# A nanobody against a DUF551 protein, change by change

## The starting design

The starting design is a 125-residue nanobody that lies along a strand of its target, a DUF551 domain-containing protein from Phyllobacteriaceae. All structures and effects on binding described here come from a computer model, not from experiment.

Target sequence: MEPGVLPGVPSVHGGDEMAARQPIETAPKDGSKVTVYWKDSNGVINESIAQYRDAGWWTYIDSDTQKRVEPTSWRPTSEDSDDE

Starting nanobody: DVQLVESGGGLVQPGGSLRLSCAASGFALSRALVGWFRQAPGKEREFIGAIAGNGENKYYADSEQGRFTISRDNSKNTLYLQMNSLRPEDTAVYYCAKIRSSYGGYGGVEMVKYWGQGTLVTVSS

In silico complex, binder last:
Amino acid sequence: MEPGVLPGVPSVHGGDEMAARQPIETAPKDGSKVTVYWKDSNGVINESIAQYRDAGWWTYIDSDTQKRVEPTSWRPTSEDSDDE
Amino acid sequence: DVQLVESGGGLVQPGGSLRLSCAASGFALSRALVGWFRQAPGKEREFIGAIAGNGENKYYADSEQGRFTISRDNSKNTLYLQMNSLRPEDTAVYYCAKIRSSYGGYGGVEMVKYWGQGTLVTVSS
């Protein structure tokens, strides 16, 4: 596991346009929902839909409950994550 | 009576792609944490990834991010694993799993409540 390999960027496959992940600092802070990434303390890569508010990033953990998260990167949300 | 039935395994060439399916019965995927594990010959069963019931939170083992994608179809109550850029070391039996938890600790086999029977994927020229 290389520190320079971001979650969701295929490290063994070279560059690709689907992996247009950006540092979290470039993410829209207008409340729009985007897909964010971080590695938790168990080493698991989390991919979640989140929005910025109250000077932080928030994701749903249940249908009505939000949790503050500390993402390191983001991308625009694709329609594939909105499936049935 | 919870049941998980995997399908879609087979022989595939290196660099190829394969999509595994897991038909679930006895519970709704929309209300459960479900995921995929695999076991290569001579190795311990390892976590690949999982998707939460709300469909908005997905979890991936660090080693597999970018090549494997978990998805589901709630109308068919079926979980999928899309595997791309396959390598010989991906040869394993792949298991669908209903993971016990609202806790978030997904990486260990001890958190699995129900296993499927497994489907064999062989990556070889």
């Amino acid at each position: 596991m290389e520190p320079g390999v971001l979650p969701g960027v295929p490290s063994v496959h070279g560059g690709d346009e689907m992996a247009a992940r950006q540092p979290i600092e470039t993410a829209p802070k207008d409340g729009s929902k985007v897909t964010v990434y971080w590695k938790d303390s168990n080493g698991v890569i989390n991919e979640s839909i989140a929005q910025y508010r109250d000077a932080g990033w928030w994701t749903y953990i249940d249908s009505d409950t939000q949790k503050r998260v500390e993402p390191t990167s983001w991308r625009p949300t694709s329609e594939d994550s909105d499936d049935e | 009576d919870v049941q998980l039935v995997e399908s879609g395994g087979g022989l595939v060439q290196p660099g190829g792609s394969l999509r595994l399916s897991c038909a679930a019965s006895g519970f709704a995927l929309s209300r459960a944490l479900v995921g995929w594990f695999r076991q290569a010959p001579g190795k311990e069963r390892e976590f690949i990834g999982a998707i939460a019931g709300n469909g908005e939170n997905k979890y991936y083992a660090d080693s597999e991010q970018g090549r494997f994608t978990i998805s589901r179809d709630n109308s068919k109550n079926t979980l999928y694993l899309q595997m791309n850029s396959l390598r010989p070391e991906d040869t394993a039996v792949y298991y669908c799993a209903k993971i016990r938890s609202s806790y978030g600790g997904y990486g260990g086999v001890e958190m699995v409540k129900y296993w499927g029977q497994g489907t064999l994927v062989t990556v070889s020229s």

Residues are numbered sequentially, not by an antibody scheme. The binder's CDR2 and the adjoining framework pair with the target much like a neighbouring strand in a sheet: binder Glu56, Lys58 and Tyr60 make backbone hydrogen bonds with target Ile49, Glu47 and Ile45, respectively. Between them, binder Asn57 makes polar contacts and Tyr59 rests on the target strand. Farther along, binder Asp62 forms a salt bridge with target Lys39.

Each mutant carries one change to the binder and is compared with its parent, the best design so far.

## Lys58Arg

Lys58Arg leaves the modelled interface about as it was, and the parent stays. Lysine lies against target Glu47, whereas arginine forms a salt bridge with it, keeping the backbone hydrogen bond as the pose shifts. Either long, positive side chain seems to suit this acidic neighbour, and the added salt bridge brings no clear gain.

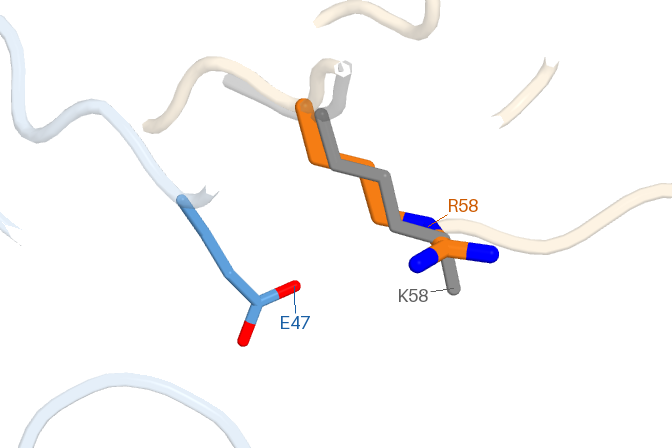
Lys58Arg beside target Glu47, with the old side chain in gray, the new one in orange and the target residue in blue. Dashes in these pictures mark polar contacts in a single prediction; some don't hold up in repeat predictions, and the text doesn't count them.

## Tyr59Ile

With Tyr59Ile, the modelled interface deteriorates sharply, so tyrosine remains. Its ring covers target Val44 and Asn46, which the shorter, branched isoleucine may be unable to span. That is an inference, since the model cannot place this mutant reliably.

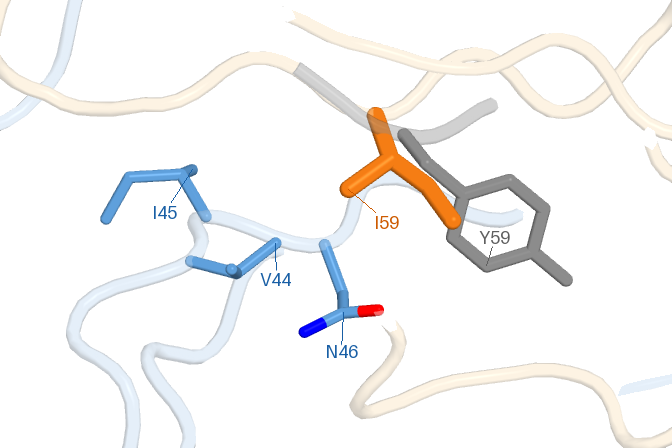
Tyr59Ile with target Val44, Ile45 and Asn46.

## Tyr59His

The Tyr59His mutant is less likely to bind, by the model, and is set aside. Its position on the target is also uncertain. Histidine retains a flat ring, but a smaller, more polar one that probably replaces tyrosine poorly against target Val44 and Asn46.

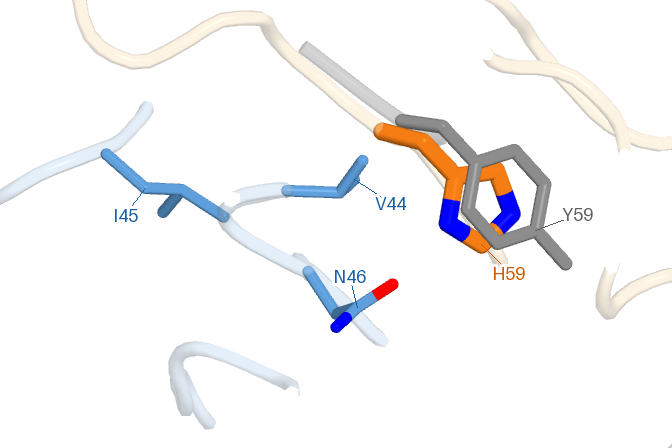
Tyr59His with target Val44, Ile45 and Asn46.

## Tyr59Arg

Tyr59Arg makes little difference to the prediction, and the parent is unchanged. In a shifted pose, arginine preserves tyrosine's packing against target Val44 and hydrogen-bonds to Asn46, although it comes near the like charge of target Lys67. Reaching both Val44 and Asn46 may therefore matter more than being aromatic.

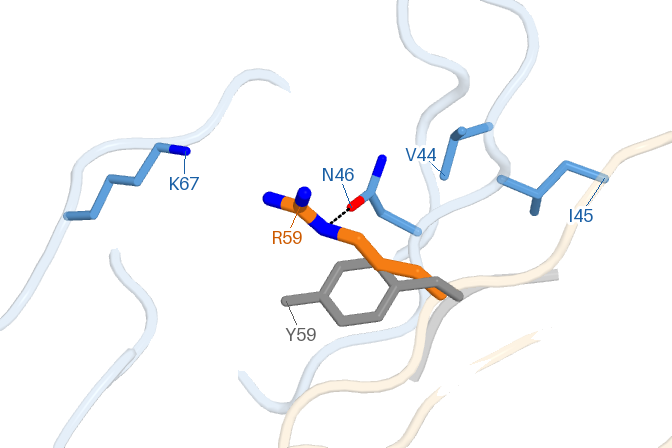
Tyr59Arg with target Val44, Ile45, Asn46 and Lys67.

## Glu56Tyr

The modelled interface improves with Glu56Tyr, and this mutant becomes the parent. Like glutamate, tyrosine lies against target Ile49 and pairs with its backbone. As the pose shifts, it also packs against target Tyr60, and its backbone hydrogen-bonds to target Ser48. The extra contact with this largely nonpolar patch may help, though its effect cannot be separated from that of the new pose.

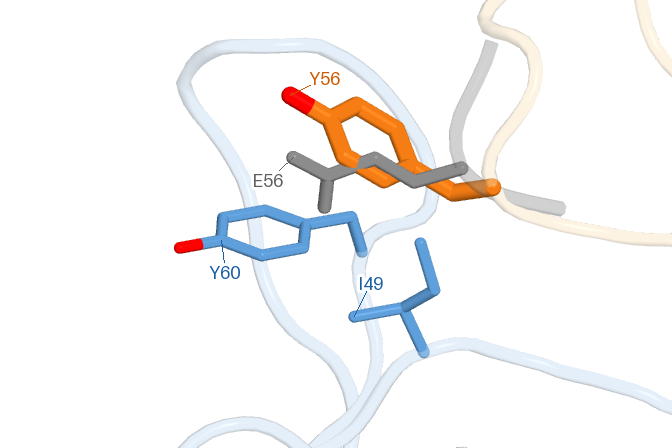
Glu56Tyr beside target Ile49 and Tyr60.

## Asn57Glu

Asn57Glu makes binding less likely, by the model, and is dropped. Asparagine hydrogen-bonds to target Ser48, Thr59 and the backbone of Tyr60. Glutamate only grazes this region, and the binder moves. An amide can both donate and accept hydrogen bonds, so a longer side chain that only accepts them is probably a poor match.

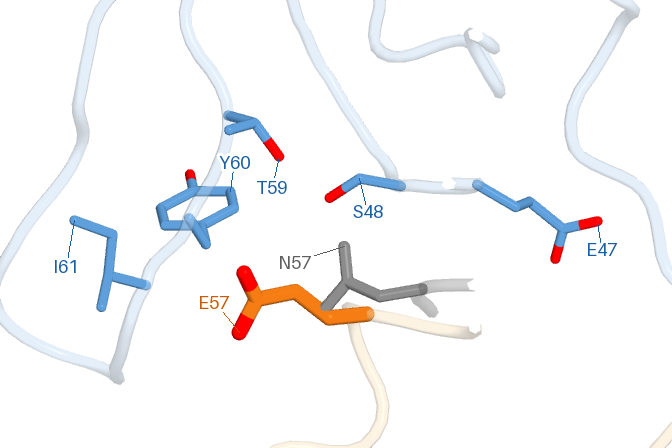
Asn57Glu among target Glu47, Ser48, Thr59, Tyr60 and Ile61.

## Asn54Arg

After Asn54Arg, the modelled interface deteriorates, so asparagine is retained. In the parent it hydrogen-bonds to the backbone of target Ile61. Arginine finds no lasting partner and the pose changes, suggesting that a short polar group fits better this close to the target's main chain.

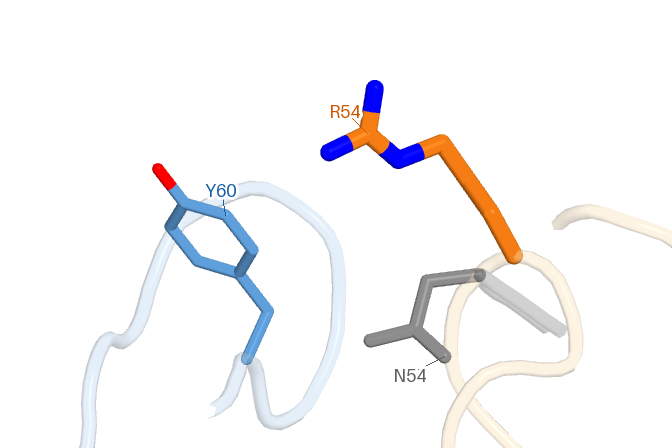
Asn54Arg near target Tyr60, with the old binder superimposed on the new pose.

## Gly107Phe

Gly107Phe greatly improves the modelled interface and is carried forward. This CDR3 glycine has no consistent contact with the target, but phenylalanine reaches target Val44, which binder Tyr59 also touches. Covering more of that hydrophobic side chain plausibly explains the gain, giving CDR3 a hold beside the paired strands.

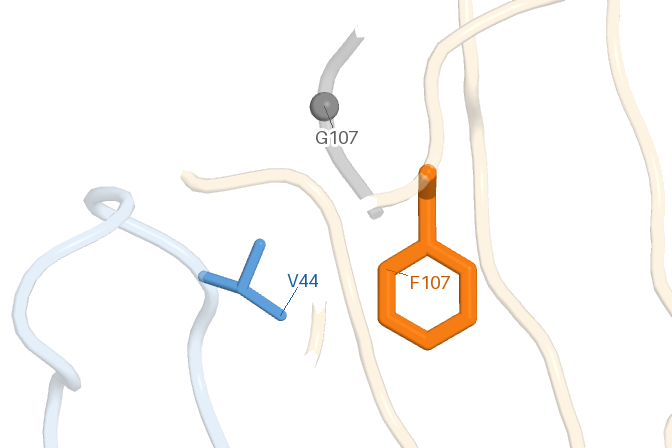
Gly107Phe beside target Val44.

## Asn57Lys

By the model, Asn57Lys is far less likely to bind, and the parent stands. Asparagine's hydrogen bonds to target Ser48, Thr59 and Tyr60 disappear as lysine turns to target Trp38 and Asn46 in an altered pose.

The disturbance spreads to the neighbours. Binder Asn54 loses the hydrogen bond it makes in this parent to the backbone of target Tyr60. Binder Tyr56 picks up target Asp62 but loses its bonds to target Lys33 and Ile49. Asn57 thus seems to keep the surrounding loop aligned.

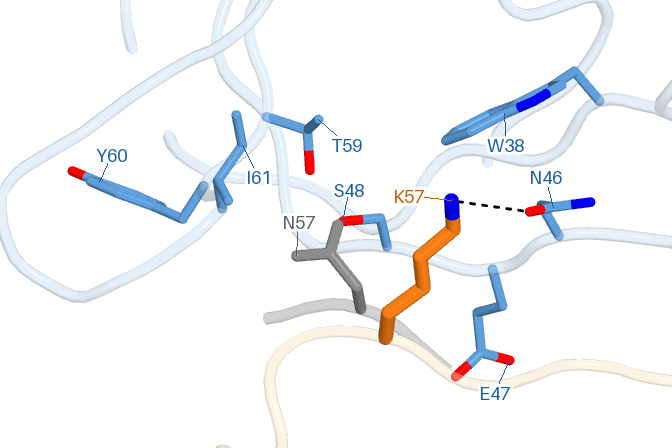
Asn57Lys among target residues including Trp38, Asn46, Ser48, Thr59 and Tyr60.

## Lys58Asp

The modelled interface deteriorates severely with Lys58Asp, which is not kept. Lysine packs against target Glu47 and pairs with its backbone, while the mutant has no dependable placement. Aspartate is short and would put a negative charge beside that glutamate, so repulsion and lost packing are both plausible causes.

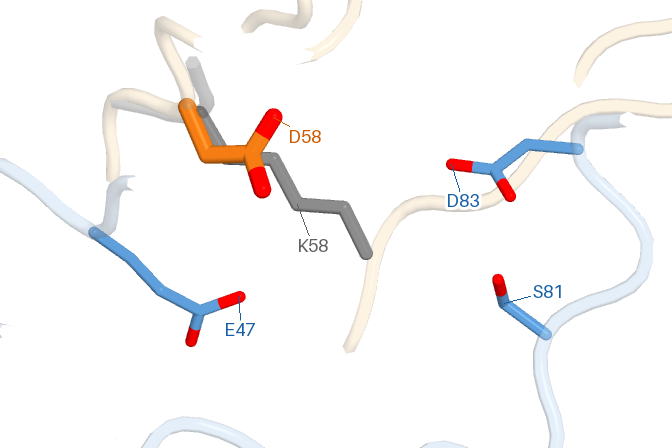
Lys58Asp superimposed on the parent's pose, with target Glu47, Ser81 and Asp83.

## Lys113Asp

Lys113Asp is about as likely to bind as the parent, by the model, and is not adopted. Neither residue at this CDR3 position keeps in touch with the target, which probably explains why the charge reversal is tolerated here, unlike at position 58.

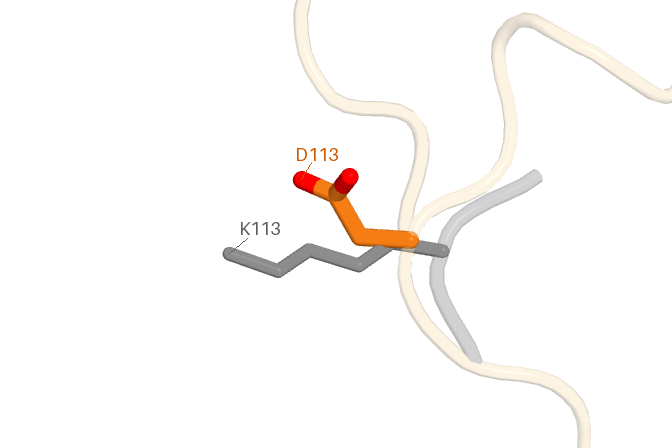
Lys113Asp, with no target residue close enough to draw.

## Gly105Tyr

With Gly105Tyr the modelled interface holds level, and glycine stays. It only brushes target Asn42 and Val44, whereas tyrosine hydrogen-bonds to target Ser41 and engages Asn42 through both packing and a backbone hydrogen bond. The contacts do not explain why these additions bring no benefit.

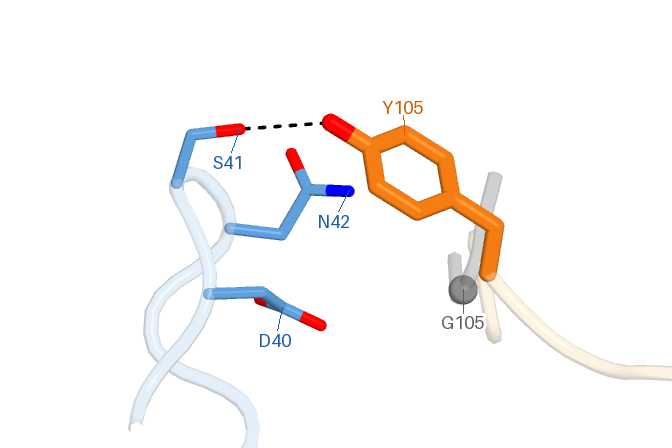
Gly105Tyr beside target Asp40, Ser41 and Asn42.

## Asn57Glu with Phe107 present

On the parent carrying Phe107, Asn57Glu makes the modelled interface deteriorate markedly and is discarded. Glutamate again trades asparagine's hydrogen bonds for glancing contacts. In the shifted pose, binder Asn54 switches from the backbone of target Tyr60 to that of Ile61, and binder Tyr56 exchanges its bonds to target Lys33 and Ile49 for contacts with Ser48 and Asp62. The hold provided by CDR3 apparently cannot make up for this disruption.

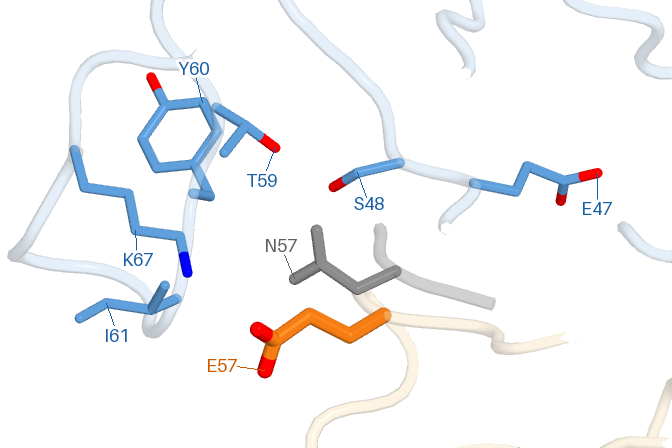
Asn57Glu among target Glu47, Ser48, Thr59, Tyr60, Ile61 and Lys67.

## Tyr56Gly

Tyr56Gly lowers the predicted likelihood of binding, so tyrosine remains. Its packing against target Ile49 and Tyr60 and its hydrogen bond to target Lys33 vanish, as does the backbone pairing with Ile49. Binder Asn54 and Asn57 also lose bonds, to target Tyr60 and Thr59 respectively. Glycine can make backbone hydrogen bonds, but its flexibility and lack of a side chain may leave this segment too loose to hold them.

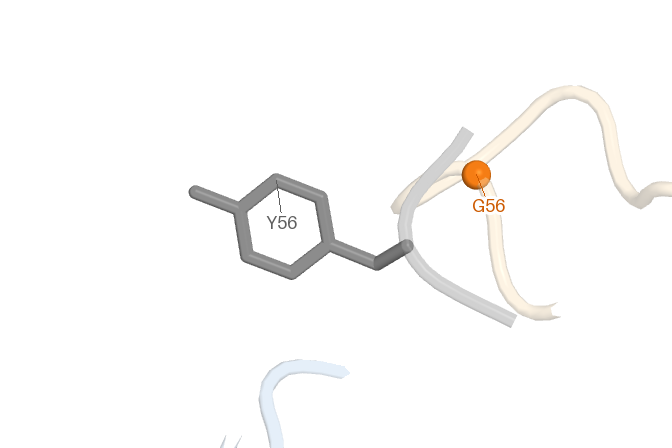
Tyr56Gly, with the old binder superimposed on the new pose and no target residue close enough to draw.

## Ala52Ser

The Ala52Ser mutant is more likely to bind, by the model, and takes over as parent. Neither alanine nor serine makes a persistent contact with the target, so the contacts leave the gain unexplained. The hydroxyl might steady CDR2 from within, but that is conjecture.

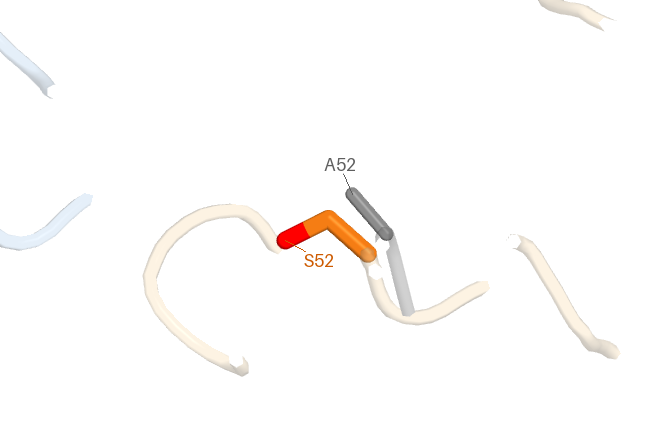
Ala52Ser, with no target residue near enough to show.

## Tyr56Asp

Tyr56Asp leaves the predicted likelihood of binding much the same, and the parent keeps tyrosine. Aspartate gives up the contacts with target Lys33 and Tyr60 but, unlike glycine, still packs against target Ile49 and pairs with its backbone. The ring appears dispensable in this parent. Glutamate made those same contacts yet trailed tyrosine in an earlier one, so side-chain length or the intervening changes may matter.

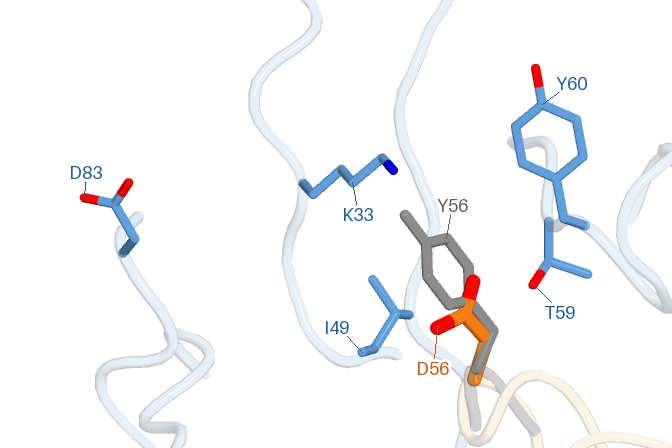
Tyr56Asp with target Lys33, Ile49, Thr59, Tyr60 and Asp83.

## Gly104Leu

The modelled interface neither improves nor deteriorates appreciably with Gly104Leu, which is left out. Glycine's backbone hydrogen-bonds to target Asn42, while leucine makes no sustained contact. That bond to a target loop seems to contribute little.

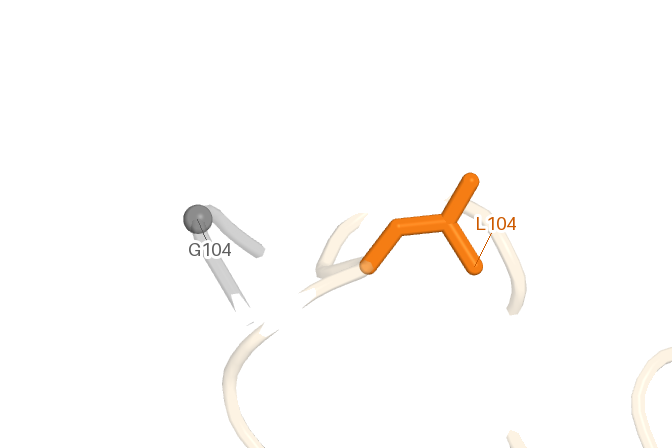
Gly104Leu, with the old binder superimposed on the new pose and no target residue near enough to show.

## The design with Ala52Ser, Glu56Tyr and Gly107Phe

The best design of the series carries Ala52Ser, Glu56Tyr and Gly107Phe. By the model, it is far more likely to bind than the starting nanobody, and its interface is predicted with confidence.

Its sequence: DVQLVESGGGLVQPGGSLRLSCAASGFALSRALVGWFRQAPGKEREFIGAISGNGYNKYYADSEQGRFTISRDNSKNTLYLQMNSLRPEDTAVYYCAKIRSSYGGYFGVEMVKYWGQGTLVTVSS

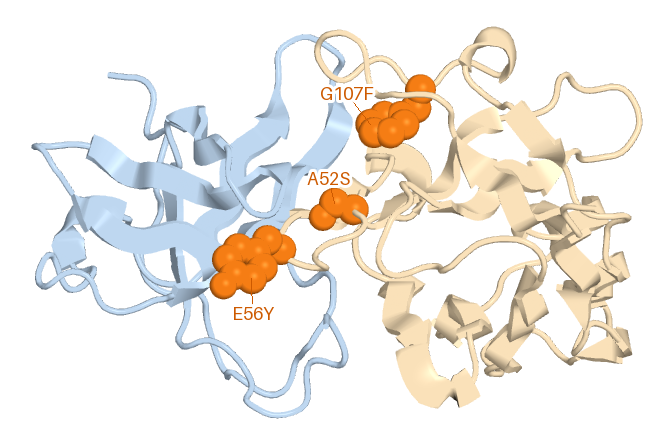
The whole final complex, with the target in pale blue, the binder in pale orange and the side chains that differ from the start as orange spheres.

## What this target wants from a binder

The predictions favor a binder whose backbone, at positions 56, 58 and 60, pairs with target Ile49, Glu47 and Ile45. Along this stretch, they prefer asparagine at binder position 57, bonded to target Ser48 and Thr59, and at 54, close to the target's backbone. Position 58 suits lysine or arginine beside target Glu47, and 59 suits tyrosine or arginine spanning target Val44 and Asn46. Position 56 favors a side chain resting on target Ile49: tyrosine, with aspartate comparable once Ser52 and Phe107 are present.

Beyond that stretch, the largest predicted gain comes from binder Phe107 against target Val44, while Ser52 helps without a direct contact. Binder positions 104, 105 and 113 are indifferent to the changes tried. The predictions argue against long, charged residues at 57, arginine at 54, aspartate at 58, isoleucine or histidine at 59, and glycine at 56.